# Substitutions in an antibody Fv modelled against an ArsR family regulator

The target was an ArsR family transcriptional regulator from a Phycisphaerae bacterium.

Target sequence: MTTKARAKPSLPDEVFSKIAPVLRVLGHPDRLRIVDLLLREDVTVADVAERLDLAPNAVSQHLSGMAAHSIVRRHRDGRRVYYRVVHPVAKSLLQCMYRNAPRGRRR

Starting Fv, with heavy and light chains each numbered sequentially: VH: QVQLQQPGAELVKPGASVKLSCKASGYTFTDYFMNWVKQRPGQGLEWIGNVVPEDGDTNYNEKFKNKATLTVDTSSSTAYMQLSSLTSDDSAFYYCVRRNDGNLDYWGQGTLVTVSA VL: EIVMTQAAPSVPVTPGESVSISCRSSKSLRHLKGDYSLNWFLQRPGQSPQLLIYRASNRASGVPDRFSGSGSETAFTLRTSRVEAEDVGVYYCMQSLQKPLTFGSGTKLELK

Predicted complex (target, then binder):
Amino acid sequence: MTTKARAKPSLPDEVFSKIAPVLRVLGHPDRLRIVDLLLREDVTVADVAERLDLAPNAVSQHLSGMAAHSIVRRHRDGRRVYYRVVHPVAKSLLQCMYRNAPRGRRR
Amino acid sequence: QVQLQQPGAELVKPGASVKLSCKASGYTFTDYFMNWVKQRPGQGLEWIGNVVPEDGDTNYNEKFKNKATLTVDTSSSTAYMQLSSLTSDDSAFYYCVRRNDGNLDYWGQGTLVTVSA
Amino acid sequence: EIVMTQAAPSVPVTPGESVSISCRSSKSLRHLKGDYSLNWFLQRPGQSPQLLIYRASNRASGVPDRFSGSGSETAFTLRTSRVEAEDVGVYYCMQSLQKPLTFGSGTKLELK
Repeated sequence: MTTKARAKPSLPDEVFSKIAPVLRVLGHPDRLRIVDLLLREDVTVADVAERLDLAPNAVSQHLSGMAAHSIVRRHRDGRRVYYRVVHPVAKSLLQCMYRNAPRGRRR
Repeated sequence: QVQLQQPGAELVKPGASVKLSCKASGYTFTDYFMNWVKQRPGQGLEWIGNVVPEDGDTNYNEKFKNKATLTVDTSSSTAYMQLSSLTSDDSAFYYCVRRNDGNLDYWGQGTLVTVSA
Repeated sequence: EIVMTQAAPSVPVTPGESVSISCRSSKSLRHLKGDYSLNWFLQRPGQSPQLLIYRASNRASGVPDRFSGSGSETAFTLRTSRVEAEDVGVYYCMQSLQKPLTFGSGTKLELK
């Protein structure tokens, strides 16, 4: 008598409606680059702009768009203001991308 | 003047947990990240992680992610670190350290945790 | 993670001499042009560490001007001129560029 394969339960419908906008917002190469940098380093808008060779205004617009979906949050550290990645899905997405990157980045 | 007050010592049994405190004064507690650093006697320094007092967000050194839990109580300007499942490897000085613009500028005096049967 | 190396575990010195302590990182600590996320601390016997130098070359408040820091990219040096008895202790470098923050193993400054 063979054991029937066990189906995984579906995610609740509200998970799909809540997460899809987050993934859409992250669906921009520069936003992914910004999130990757923020996960490794505490950086200001000016730092991000210089490191990624982006205009400071463009960086601010990307961060504002991601903040509107609770992907990042600004925090004060003395006189500097940093953005930190706070959304669990964004953190997990970047980890998944890292694990599946071409040779040299996977390991 | 900036001060970070820590109890001097804690004696604990293997397998137990301990919650270390760090009371801040002389500055606006919520404007600065609070860091924790481990130093075994006669050994070097290891960064454990930090907590953002404004909202409790944390970052951990992966080495300590299953050992340490960082929290804050902003009403008392106090940071806490709980160390769990204590072993002799956890016997060390533990410092709280204020971060200011990326710099670890003020250090507490440290709490010596001794894990002994 | 970024590995910090202090090759000399101790440096003997006579009071009044100048001394240099070296620190190397496994990757560049450049944050911005001319700005390196490298810090130096002194831990005197029985005390907690004290910040001496931040961003490679800036003295922290209250640190005597006989201490100076220099270096770039992956190689950094702490110098102290006219060593005094209060300068005895262990000197640590630390990188604050990337998480996790990492320290060198320390260099003990000892009087001969």

All structures and outcomes reported here came from computational prediction, not from measurement.

1. Y to F at heavy position 32 with D to N at heavy position 55 ranked far below the starting design, the initial reference. Heavy Y32 had rested against target G78, while heavy D55 had formed a salt bridge with target R73 and a hydrogen bond with H75. The mutant could not be placed reliably, so its contacts offered no explanation.

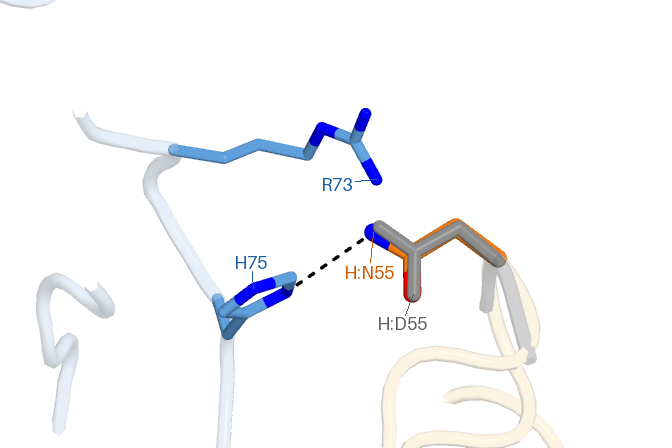
D to N at heavy position 55 near target R73 and H75, with the old side chain gray, the new one orange and target residues blue. Throughout, dashed lines are the polar contacts of just the one model drawn; only those that persist from model to model count as bonds in the text.

2. R to E at heavy position 99 with Q to E at light position 98 left predicted binding about unchanged. Heavy R99's salt bridges to target D42 and D77 gave way to like-charge pairings, and light E98 lost the hydrogen bond to target E41. The contacts did not explain why these added acids were tolerated.

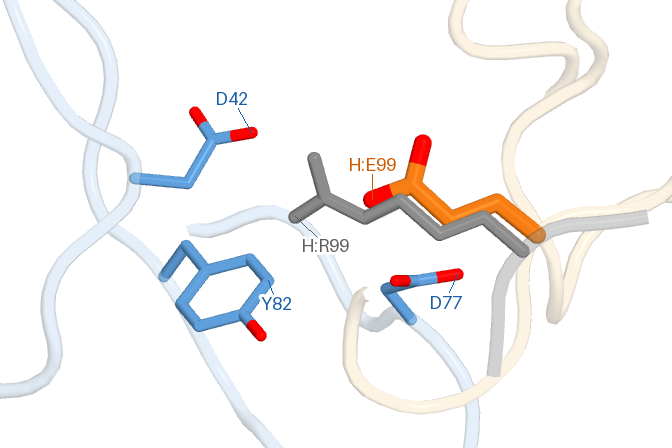
R to E at heavy position 99, with target D42, D77 and Y82.

3. Y to T at heavy position 32 with D to Q at heavy position 55 ranked about level with the reference. Heavy T32 only grazed target G78. Heavy Q55 hydrogen-bonded to target R73, and heavy D57 moved its salt bridge from target R84 to R73, possibly compensating for the removed charge.

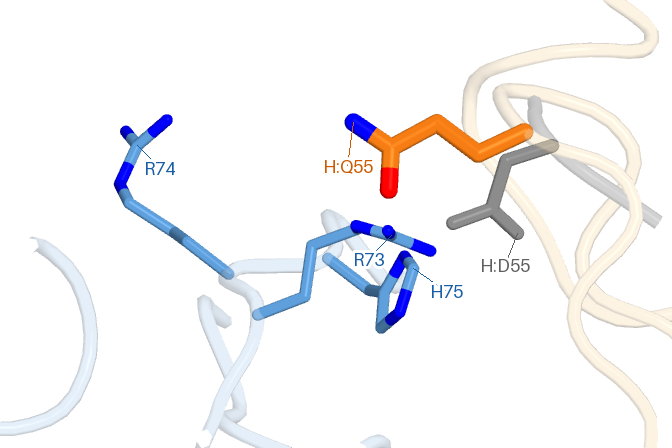
D to Q at heavy position 55, with target R73 and H75.

4. With Y to R at heavy position 32 and D to L at heavy position 101, computed binding went down sharply. No dependable complex was predicted. Heavy D101 had hydrogen-bonded to the backbone of target R79 and R80, which a leucine side chain cannot do, although either substitution could have caused the drop.

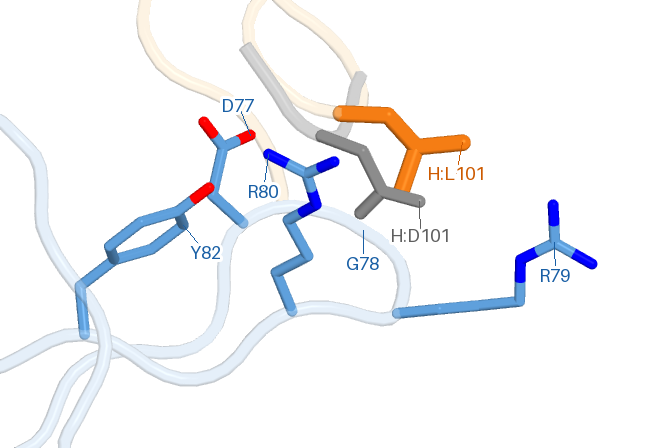
D to L at heavy position 101, with target D77, R79 and R80.

5. D to Y at heavy position 55 with L to M at light position 97 was computed to be unfavorable. Heavy Y55 lay against target R73 and H75 without the aspartate's salt bridge or hydrogen bond. Light M97 kept little of the leucine's contact with target E41. Either loss may have mattered.

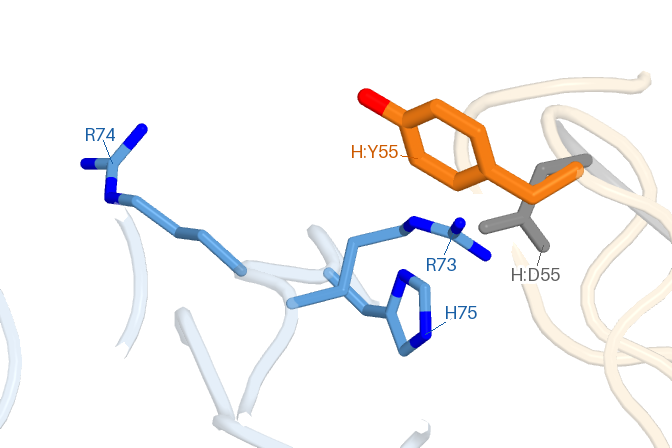
D to Y at heavy position 55, with target R73 and H75.

6. F to Y at heavy position 33 with L to F at light position 32 reduced predicted binding. Heavy Y33 still met target H75 and D77, but H75 exchanged its contacts with heavy D55 and D57 for heavy E54. Light F32 touched target A46 and D47 as well as E50, so broader contact did not ensure a higher rank.

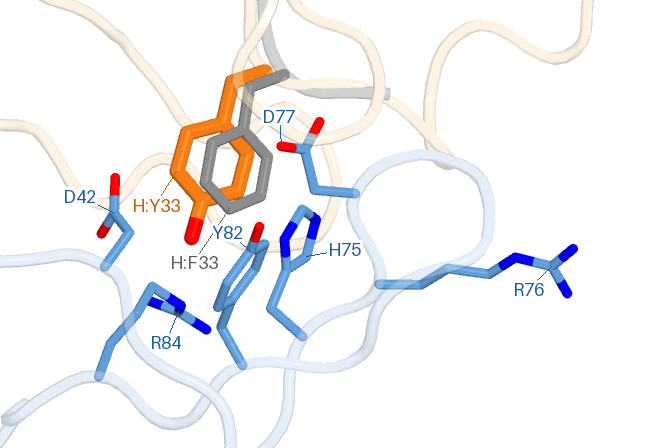
F to Y at heavy position 33, with target H75 and D77.

7. R to T at heavy position 99 with K to R at light position 99 improved predicted binding, and this mutant became the reference. Heavy T99 stayed against target D77 but gave up the salt bridges to D42 and D77. Light R99 retained the lysine's contacts, including a salt bridge to target D42, and added hydrogen bonds to the backbone of target L38 and L39. Arginine's several donors plausibly suited the carbonyls at this helix end, though neither substitution was tested alone.

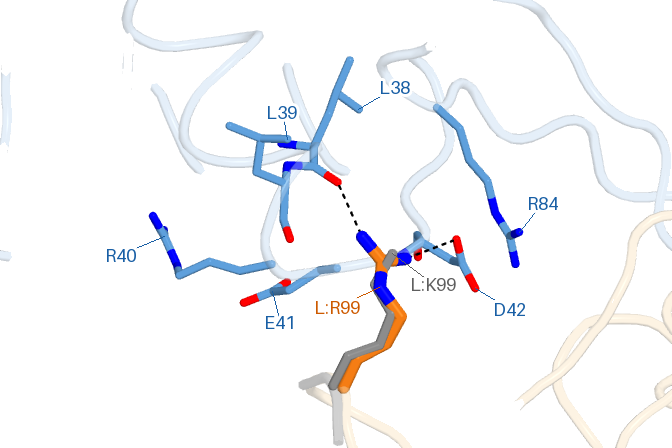
K to R at light position 99, with target L38, L39 and D42.

8. D to G at heavy position 101 with R to E at light position 99 ranked far lower. Heavy G101 kept its main-chain bonds to target D77 but lost its hold on R79 and R80. Light E99 gained a salt bridge to target R84, yet lost the bonds to L38, L39 and R40 and brought negative charge beside D42. Two anchoring sites were probably weakened together.

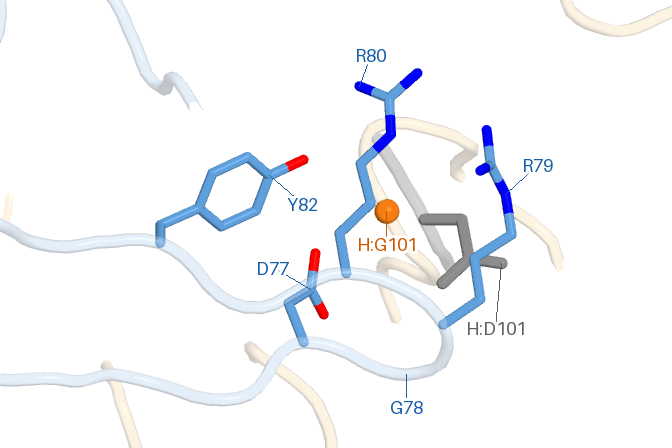
D to G at heavy position 101, with target D77, R79 and R80.

9. D to N at heavy position 31 with F to Y at heavy position 33 was computed to be roughly neutral. Both residues kept their contacts. The bond from heavy position 31 to target G78 joined two backbones, which may explain why the charge was dispensable.

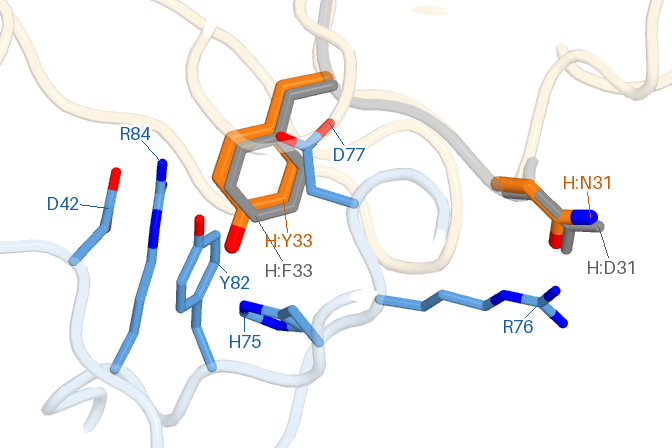
D to N at heavy position 31 and F to Y at heavy position 33, with target H75, R76 and D77.

10. With H to K at light position 31 and L to T at light position 32, computed binding went up, and both substitutions entered the reference. Light K31 traded the histidine's hydrogen bond to target D47 for one to the backbone of D42, while still touching D47. Light T32 contacted target D47 in addition to E50. A flexible cation and a small polar neighbor may have suited this acidic patch, despite the nearby target R80.

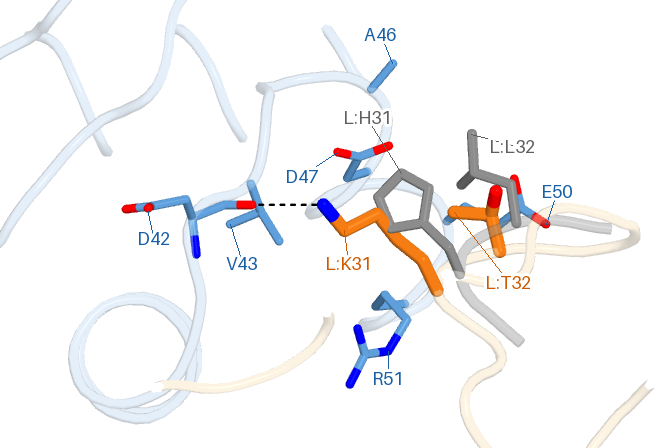
H to K at light position 31 and L to T at light position 32, with target D42, D47 and E50.

11. F to Y at heavy position 33 with D to E at light position 35 left predicted binding essentially unchanged. Heavy Y33 added contact with target R84. Light E35 formed a salt bridge to target R80, where the shorter aspartate had no stable partner. These additions brought no evident net benefit.

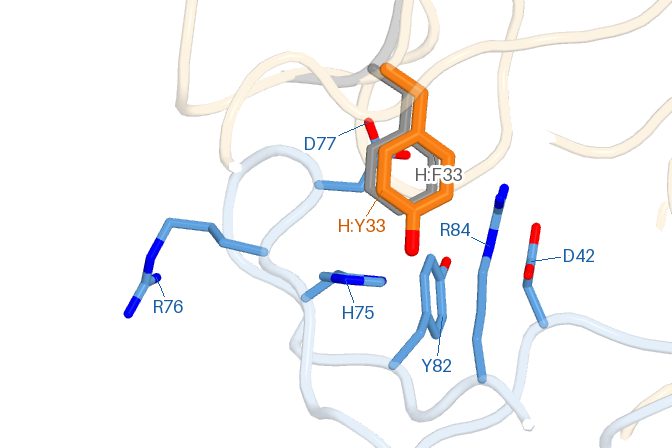
F to Y at heavy position 33, with target H75, D77, Y82 and R84.

12. Y to H at heavy position 32 with G to T at light position 34 ranked alongside the reference. Heavy H32 made only marginal contact with target G78, suggesting that the tyrosine's packing contributed little. Light position 34 had no consistent target contact before or after.

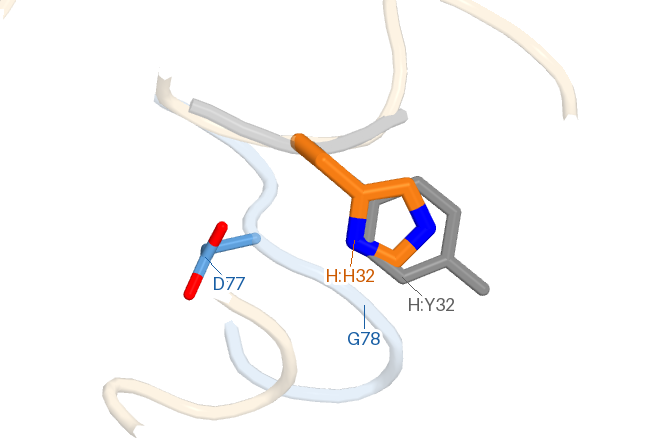
Y to H at heavy position 32, with target D77 and G78.

13. After D to N at heavy position 31 and E to I at heavy position 54, computed binding held about steady. Heavy N31 preserved the contacts with target R76 and G78. Heavy E54 had only brushed target R76, so little was apparently lost when isoleucine made no lasting contact.

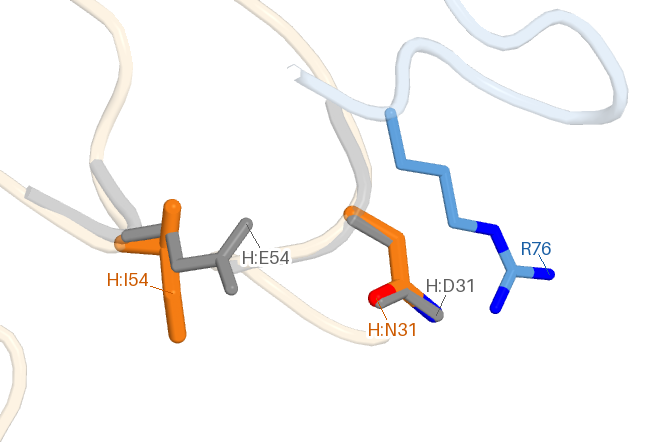
D to N at heavy position 31 and E to I at heavy position 54, with target R76.

14. T to Y at light position 32 with L to K at light position 97 ranked lower. Light Y32 added contact with target A46 and a main-chain bond to D47. However, light K97 placed positive charge near target R51, and light Q98 lost its hydrogen bond to target E41. Repulsion or aromatic bulk may have outweighed the gains.

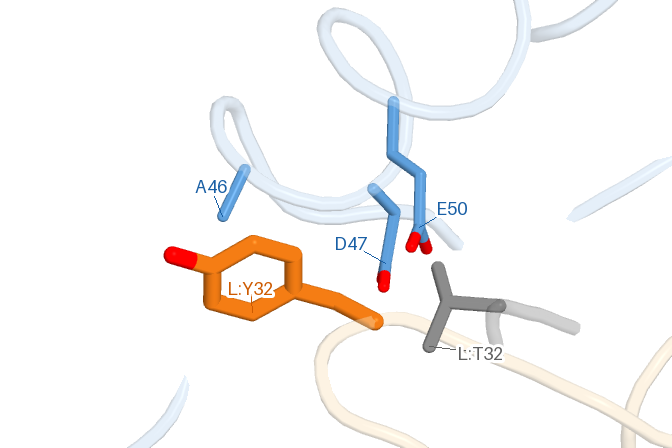
T to Y at light position 32, with target A46, D47 and E50.

15. T to P at heavy position 58 with D to F at heavy position 101 was computed to be strongly unfavorable. Heavy position 58 remained at the fringe of target R84. Heavy F101 lay against target R79 and R80 but lost every hydrogen bond to them and to D77. Packing apparently could not replace those bonds, although the proline may also have contributed.

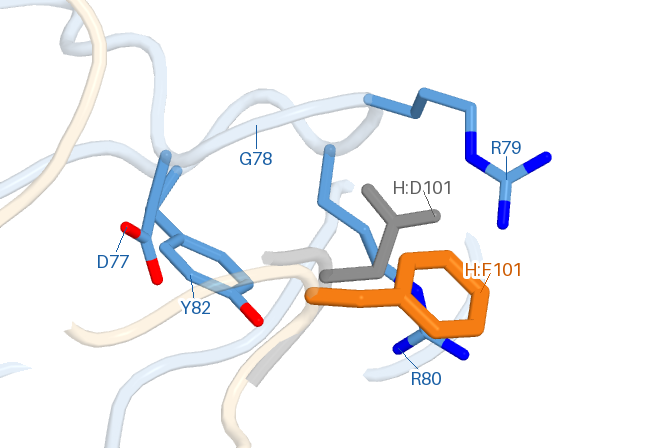
D to F at heavy position 101, with target D77, R79 and R80.

16. N to H at heavy position 50 with K to R at light position 31 reduced predicted binding. Heavy H50 maintained the hydrogen bond to target R84. Salt bridges appeared from light R31 to target D47 and from light D35 to target R80, but the lysine's bond to the target D42 backbone disappeared. That bond may have been worth more than the new charge pairs.

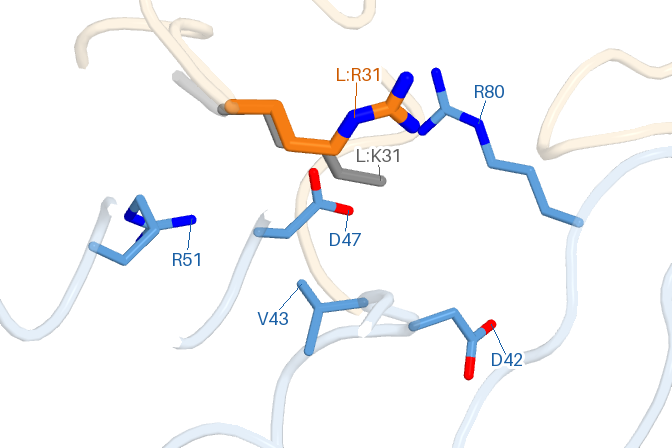
K to R at light position 31, with target D42, D47 and R80.

17. N to S at heavy position 59 with T to I at light position 32 made little difference to the ranking. Heavy position 59 remained peripheral to target R84. Light I32 contacted target D47 and E50 as threonine had, suggesting that the hydroxyl was not essential.

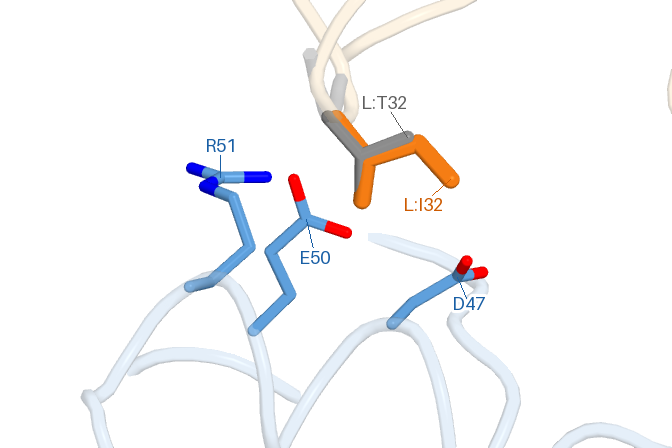
T to I at light position 32, with target D47 and E50.

Mutant 10 was the best design overall, ranking far above the start with a confidently predicted interface. It carried R to T at heavy position 99, H to K at light position 31, L to T at light position 32 and K to R at light position 99.

Final Fv: VH: QVQLQQPGAELVKPGASVKLSCKASGYTFTDYFMNWVKQRPGQGLEWIGNVVPEDGDTNYNEKFKNKATLTVDTSSSTAYMQLSSLTSDDSAFYYCVRTNDGNLDYWGQGTLVTVSA VL: EIVMTQAAPSVPVTPGESVSISCRSSKSLRKTKGDYSLNWFLQRPGQSPQLLIYRASNRASGVPDRFSGSGSETAFTLRTSRVEAEDVGVYYCMQSLQRPLTFGSGTKLELK

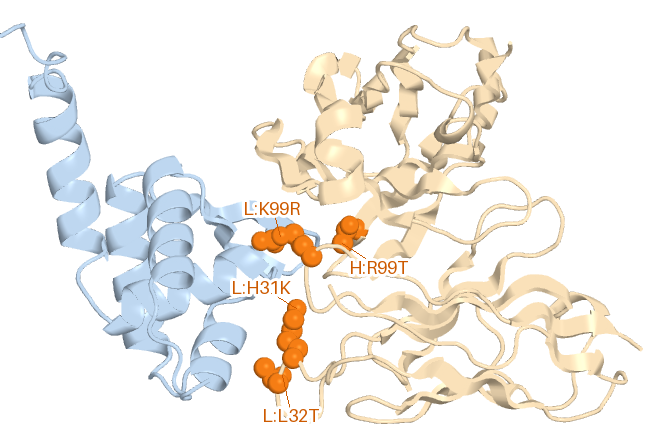
The final complex, with the target pale blue, the binder pale orange and side chains that differ from the start as orange spheres.

The predictions favored side chains that hydrogen-bonded to the target's backbone, although paired substitutions left each position's share an inference. The interface appeared to rest on aspartate at heavy position 101 for the target R79 and R80 backbone, arginine at light position 99 for target L38 and L39, and lysine at light position 31 for target D42. Around these, the models accepted phenylalanine or tyrosine at heavy position 33 against target H75 and D77, threonine at heavy position 99, and threonine or isoleucine at light position 32. Aspartate or glutamine served at heavy position 55 beside target R73, whereas mutants with asparagine or tyrosine there ranked lower.

The predictions argued most strongly against replacing heavy D101, since every mutant that did so ranked far lower. They also cautioned against an acid at light position 99, aromatic rings at light position 32 and replacement of light L97. Extra salt bridges alone did not reliably improve predicted binding.